# Minibinder variants against CheD

The target is the probable chemoreceptor glutamine deamidase CheD from Gammaproteobacteria.

Target sequence: MFRSGSSSAGYLPGAKIMTTLSDLVVQPGEWYFGQAPARISTLLGSCVAVTVWHPILRCGGLCHYLLPNRPTSADALTVPNARYGVDALELLRCEMIGQAPLSEYHISCFGGAVMFSGNQKVGESNAELAHKWLRLHSITPKQEVLGGNKGRKIKMDLATGGIHMEVLDLEWSQGAGI

Starting binder: KKKKKIKSEEDIEIFAKKMTKAIKLLERIEKSGSFTEEARALLQQMIIKLYFKLKYHLGISPEEVKKFLRR

A model of the two together, with the target as the first chain:
């Protein structure tokens, strides 16, 4: 008897593998794609998560990327690294198209906050990559909660496609005369 | 809701102090202009995880956390 499980490949960089029916936490540079039942959570500041769910196949997951692009020294021969949005999104897309056309998935994106003052643009750059990726693939997202100045916790249930978002509203003193 | 496993203000203070130190370190790094974007993003993530542990593990409201951060 051969059981074909999720199309998630355990050898791929940053891939999470579900071994139980417990909650799965996705950290920066990690991602998951698999079958229901699974509950997945992630914490976002300037990072972006893109969630994907197929309503008929009940498969999906998310990625959590830290920066939009690889360092300037990277080349085409480098192993994909899901810390970078260009790699994370491509890894997730490959799993998706292995199961169904992109147009059949419910896709949402969250994060990209600028929580701390300074000269950083990471949250904006991460959000811009998500927008670019959506446009490139002609995707209309179910939810798009990008930008702002607050952290977020996302919980996704693959059995229902439900996504719960909690806003982490912390008051931070930044840039004031220290 | 009875999710408090840590019962003392000492534990809350320990987490709040760690958060304060991390925020101050981030501010110094940003002012120096010598940190990488990746290092900064990881530090920000650590601060969010500390806040989440206070809220989730200790069952402490956002307002209670803000009070400790101001001390």
């Amino acid at each position: 008897m051969f059981r074909s499980g999720s199309s998630s490949a355990g050898y791929l960089p940053g891939a999470k593998i579900m071994t139980t029916l417990s909650d799965l936490v996705v950290q920066p540079g990690e991602w998951y794609f698999g079958q229901a039942p699974a509950r997945i959570s992630t914490l976002l500041g300037s990072c972006v998560a893109v969630t994907v769910w197929h309503p008929i196949l009940r498969c999906g997951g998310l990625c959590h990327y830290l920066l939009p692009n690889r360092p300037t020294s990277a080349d085409a021969l480098t192993v994909p690294n899901a810390r970078y949005g260009v790699d994370a999104l491509e890894l997730l897309r490959c799993e998706m198209i292995g199961q169904a056309p992109l147009s059949e998935y419910h896709i949402s994106c969250f994060g990209g906050a600028v929580m701390f003052s300074g000269n950083q643009k990471v949250g904006e750059s991460n959000a811009e990559l998500a927008h670019k990726w959506l446009r490139l693939h002609s995707i209309t997202p179910k939810q798009e909660v990008l930008g702002g100045n607050k952290g977020r916790k996302i919980k996704m249930d693959l059995a229902t496609g439900g996504i719960h978002m909690e806003v982490l509203d912390l008051e931070w003193s930044q840039g004031a005369g220290i | 809701k009875k999710k408090k496993k840590i019962k003392s203000e000492e534990d809350i203070e320990i987490f709040a102090k760690k958060m304060t130190k991390a925020i101050k370190l981030l501010e110094r790094i940003e002012k120096s202009g010598s940190f990488t974007e990746e290092a900064r993003a990881l530090l920000q993530q650590m601060i969010i995880k500390l806040y989440f542990k206070l809220k989730y593990h200790l069952g402490i409201s956002p307002e209670e956390v803000k009070k400790f951060l101001r001390r």

All structures and binding outcomes here were computed by a model, not measured.

## I23L

I23L was predicted to improve binding and became the parent. The starting binder could not be placed reliably on the target, whereas this variant could. Leu23, in helix 1, only grazed the target's Trp172, too little contact to explain the gain.

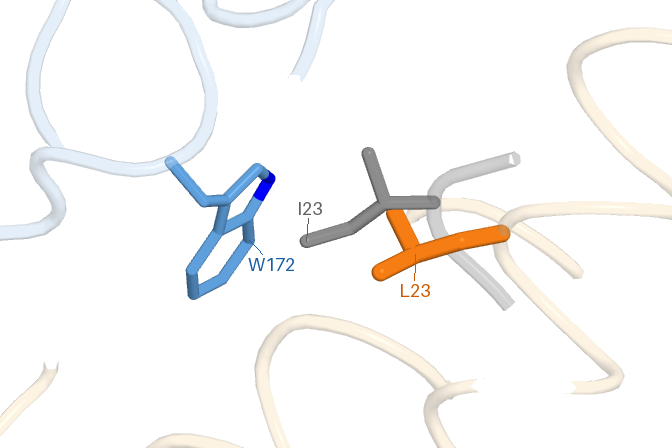
I23L near Trp172, with the old side chain in gray, the new one in orange and target residues in blue. Only one of the repeated predictions is pictured each time, with dashes for its possible hydrogen bonds; the text goes by what most predictions agree on, which may be fewer bonds.

## E38Q

E38Q was a poorer predicted binder and was dropped. In helix 2, Glu38 had formed a salt bridge with the target's Arg83 and a hydrogen bond to its Tyr84. Glutamine is similar in size but neutral, and it left no reliable pose, suggesting that the charge mattered.

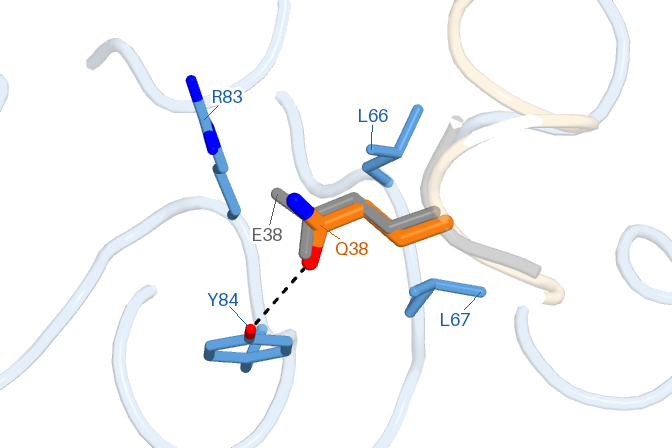
E38Q with target residues Arg83 and Tyr84.

## E30T/E37N/K49T/Y51M

E30T/E37N/K49T/Y51M left predicted affinity about level, so the parent stayed. Thr30 remained peripheral, and Asn37 kept the target's Leu67 but lost its Gln120. Thr49 gave up a hydrogen bond to target Gln27, and Met51 gave up one to the backbone of target Asp169 while still touching Leu170. These bonds seemed dispensable in this pose, although the mutations may have offset one another.

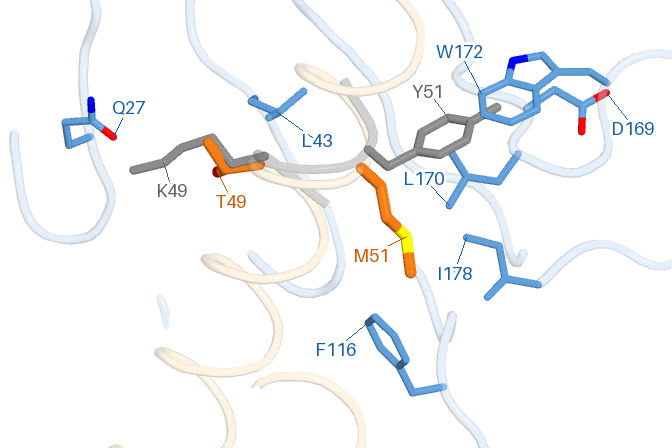
Y51M and K49T with target residues Gln27, Leu43, Asp169 and Leu170.

## R40N/I47N/F52Y/K66E

R40N/I47N/F52Y/K66E scored far below the parent, with no dependable placement. Arg40 had hydrogen-bonded to the target's Gln120, Ile47 had rested on its Phe116, and Phe52 had met its Leu43, Lys153 and Leu168. Lys66, in helix 3, had been marginal. Adding polar groups at two hydrophobic contacts was a plausible cost, but no single mutation could be blamed.

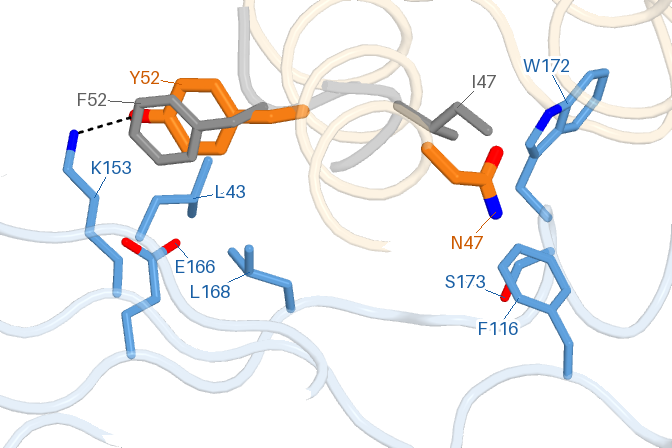
F52Y and I47N with target residues Leu43, Phe116, Lys153 and Leu168.

## L42V/I47W/I48Y/K49Q

With L42V/I47W/I48Y/K49Q, the model found binding much less likely and settled on no pose. In the parent, Leu42 had touched the target's Leu66, Ile47 its Phe116, Ile48 its Met115 and Leu170, and Lys49 its Gln27 and Leu43. Two large rings in place of isoleucines may have crowded this face of helix 2, though the shorter valine could also have contributed.

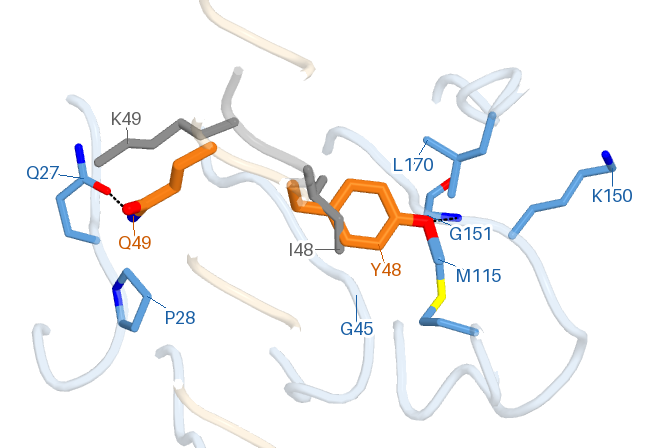
I48Y and K49Q with target residues Gln27, Met115 and Leu170.

## L23I/Q45M

L23I/Q45M had far lower predicted affinity and no credible pose. Gln45 had lain against the target's Pro28 and hydrogen-bonded to the backbone of its Leu43, a bond that methionine's side chain cannot donate. However, the variant also restored the starting Ile23, which might have been enough by itself.

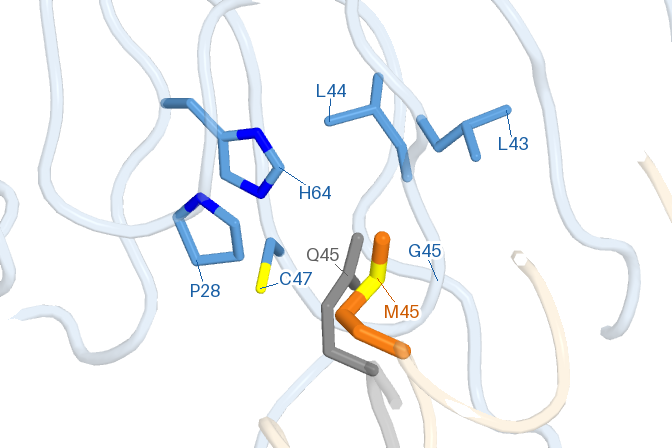
Q45M with target residues Pro28 and Leu43.

## F52L

F52L was predicted to impair binding severely, and the binder again lost its placement. Phe52 had spanned the target's Leu43, Lys153 and Leu168, all on strands. Leucine is also hydrophobic, so the site probably needed the reach and flat face of the phenyl ring.

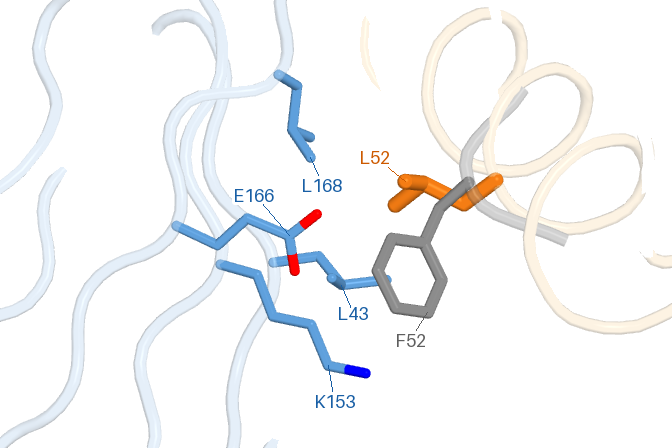
F52L with target residues Leu43, Lys153 and Leu168.

## E30L/Q44D/Q45H/P62S

E30L/Q44D/Q45H/P62S was a far better predicted binder, and all four mutations were carried forward. Leu30 reached the target's Phe116, where Glu30 had only skimmed the adjoining loop. Asp44 kept the Phe116 contact of Gln44 and added hydrogen bonds to target Ser46 and Asn119. His45 preserved the bond to the backbone of target Leu43 and added one to Gln27, which the binder's Lys49 released. In helix 3, Ser62 supplied a hydroxyl that proline lacked, bonding to target Glu166.

The binder also repositioned, bringing its Leu23 and Lys24 against the target's Trp172. Better hydrophobic cover and new polar pairings may both have helped, but their shares could not be separated.

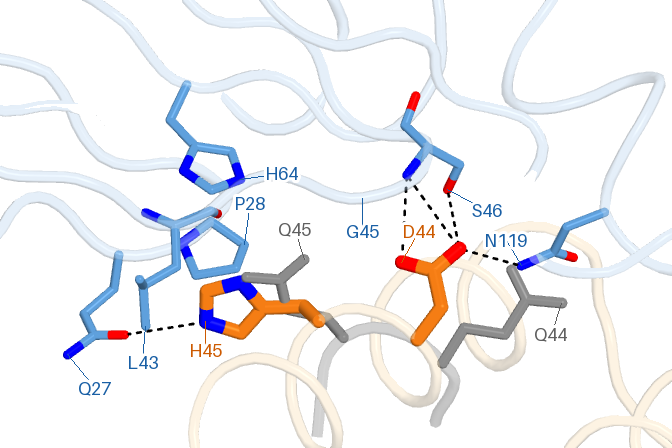
Q45H and Q44D with target residues Gln27, Leu43, Ser46 and Asn119.

## Y51F

Y51F scored far below the new parent. Removing the hydroxyl cost the hydrogen bond to the backbone of target Asp169, and the ring kept Leu168 but lost Leu170. New bonds from the binder's Glu27 to target Ser117 and Gly118 did not compensate. The hydroxyl probably anchored this pose, although Met51 had been tolerated in the earlier pose alongside other mutations.

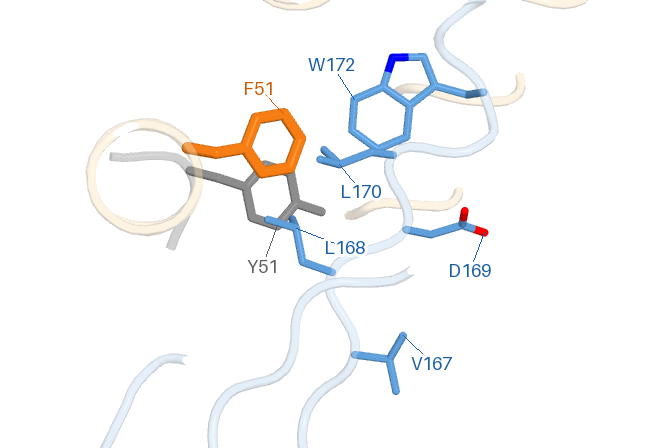
Y51F with target residues Leu168, Asp169 and Leu170.

## E37V

Predicted affinity was much lower with E37V. Glu37 had touched the target's Leu67 and Val122, and valine retained only Leu67. Since asparagine had been tolerated earlier, lost charge may not have been the whole cause. A nonpolar, beta-branched residue may have suited neither the helix nor a site near target Lys121.

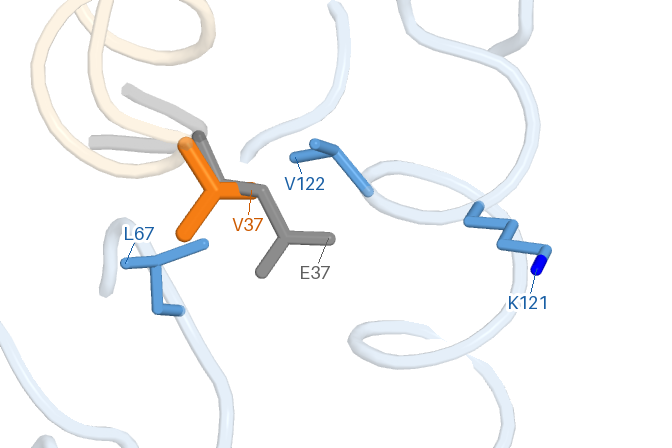
E37V with target residues Leu67, Lys121 and Val122.

## L42E/K66N

L42E/K66N was a far poorer predicted binder. Glu42 gained a salt bridge to the target's Arg83 and still touched its Leu66, but lost Pro28. Asn66 hydrogen-bonded to the backbone of target Asp169, where Lys66 had simply rested against that residue. The new bonds apparently could not repay placing a charge at a hydrophobic contact, though neither mutation was tested alone.

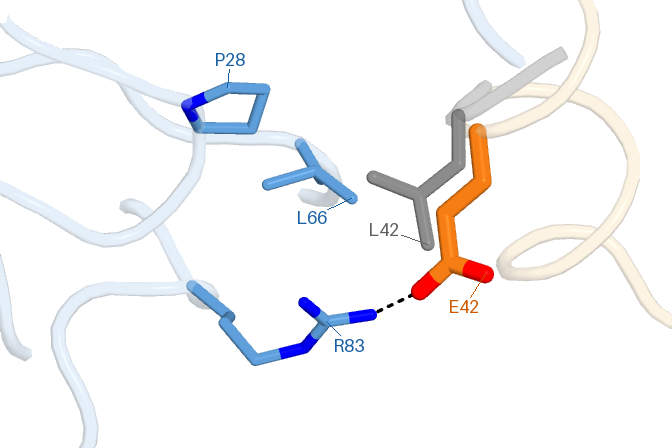
L42E with target residues Pro28, Leu66 and Arg83.

## L23I/L30W/K31M/K49E

By the model, L23I/L30W/K31M/K49E was far less likely to bind. Leu23 had contacted the target's Phe116, Leu170 and Trp172, while Ile23 merely brushed Trp172. Trp30 kept target Phe116 and added Asn119, Met31 made no lasting contact, and Glu49 stayed on target Leu43. Weaker helix 1 packing was a likely cause, consistent with the earlier Ile23 designs.

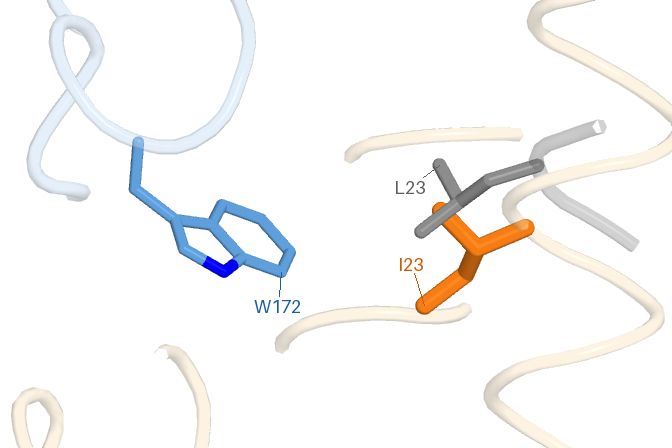
L23I near target Trp172, with the old binder laid onto the new pose.

## E37S/R40W/H45F/Y51H

E37S/R40W/H45F/Y51H was predicted to impair binding heavily. Trp40 lost arginine's hydrogen bonds to the target's Gly118 and Asn119, Phe45 lost histidine's to Gln27 and Leu43, and His51 lost tyrosine's to Asp169. Ser37 gained one to target Gln120. The rings still found surfaces to lie on, but the binder moved, suggesting that bulk was a poor substitute for directional bonds.

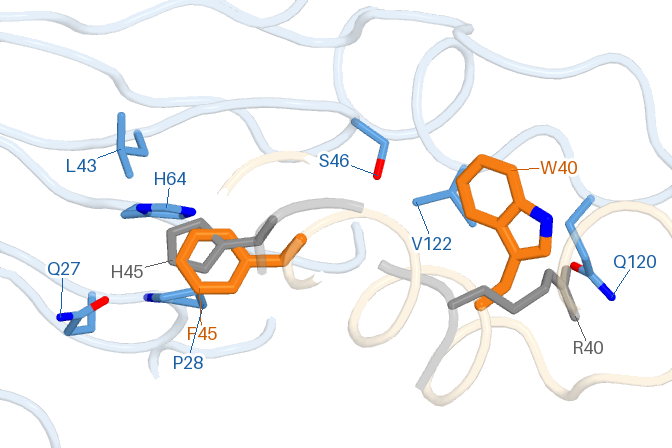
H45F and R40W with target residues Gln27, Leu43, Gln120 and Val122.

## L42I

L42I gave far lower predicted affinity. As with Glu42, the side chain kept the target's Leu66 but lost its Pro28, and the binder's Leu23 and Lys24 slipped off target Leu170 and Trp172, respectively. Isoleucine is leucine's isomer, so shape was the likely issue: branching close to the backbone may have prevented it from spanning both partners.

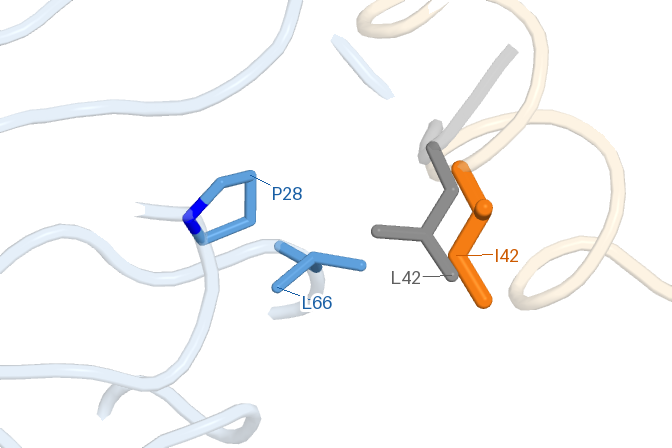
L42I with target residues Pro28 and Leu66.

## K24R/E37D

K24R/E37D scored above the parent and replaced it. Arg24 stayed against the target's Trp172 and added a hydrogen bond to its backbone. Asp37 retained target Leu67 and Val122 and formed a salt bridge with Lys121, perhaps because the shorter chain placed its charge better. Both mutations conserved charge and added a polar interaction, so either could have driven the gain.

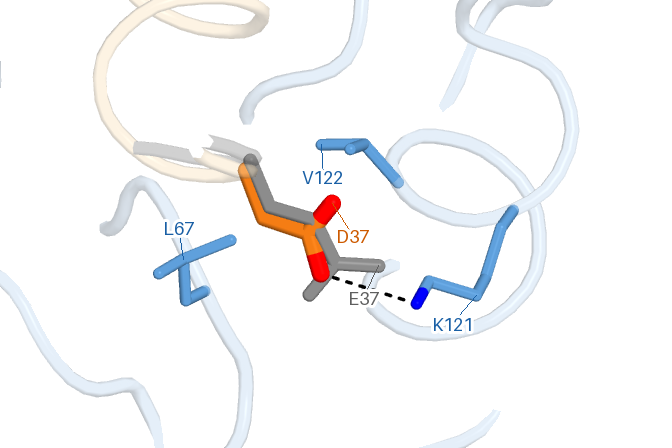
E37D with target residues Leu67, Lys121 and Val122.

## L23Y/R24F/E27T/K55I

L23Y/R24F/E27T/K55I was a much poorer predicted binder and was not kept. Tyr23 gained a hydrogen bond to the target's Ser173 but lost its Phe116 and Leu168. Phe24 gave up the bond to target Trp172, Thr27 the bond to Ser173, and Ile55 the salt bridge to Glu166. The binder adopted a different position, and any of these losses could have contributed.

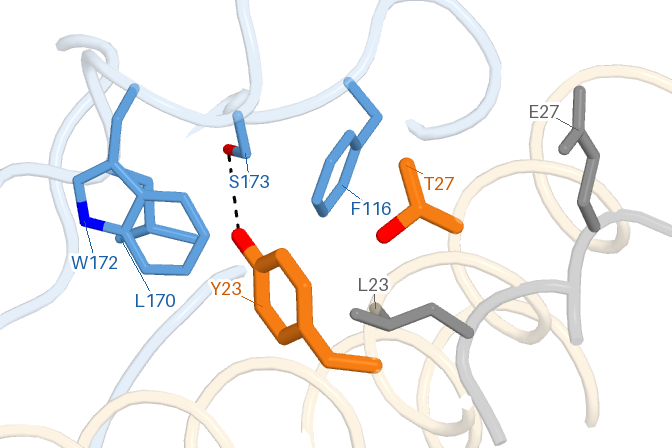
L23Y and E27T with target residues Phe116, Leu170, Trp172 and Ser173, the old binder laid onto the new pose.

## The best design

The best design carried I23L/K24R/E30L/E37D/Q44D/Q45H/P62S. It was a far better predicted binder than the start, with a confidently modelled interface.

Final sequence: KKKKKIKSEEDIEIFAKKMTKALRLLERILKSGSFTDEARALLDHMIIKLYFKLKYHLGISSEEVKKFLRR

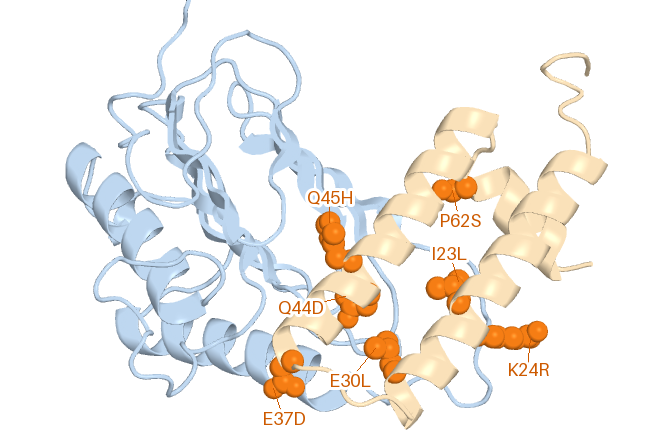
The whole final complex, with the target in pale blue, the binder in pale orange and side chains that differ from the start as orange spheres.

## What the predictions favor for CheD

The predictions favored hydrophobic cover of the target's Phe116, here from the binder's Leu23, Leu26, Leu30 and Ile47, with Leu23 also reaching target Leu170 and Trp172. Single mutations gave the clearest evidence. They supported leucine at binder positions 23 and 42, phenylalanine at 52 against target Leu43 and Lys153, tyrosine at 51 for the backbone of target Asp169, and an acid at 38 facing target Arg83.

Support for the other polar contacts came from combined mutations. On the binder, these favored Asp44 for target Ser46 and Asn119, His45 for the Leu43 backbone, Asp37 for Lys121, Arg24 for Trp172 and Ser62 for Glu166. The binder's Arg40, Ile48 and Lys55 also held contacts but were never tested alone.

The model disfavored beta-branched residues at binder positions 23, 37 and 42, as well as variants that traded hydrogen bonds for aromatic bulk. Even conservative swaps at 42, 51 and 52 carried large predicted costs, so these positions appeared to need a precise fit.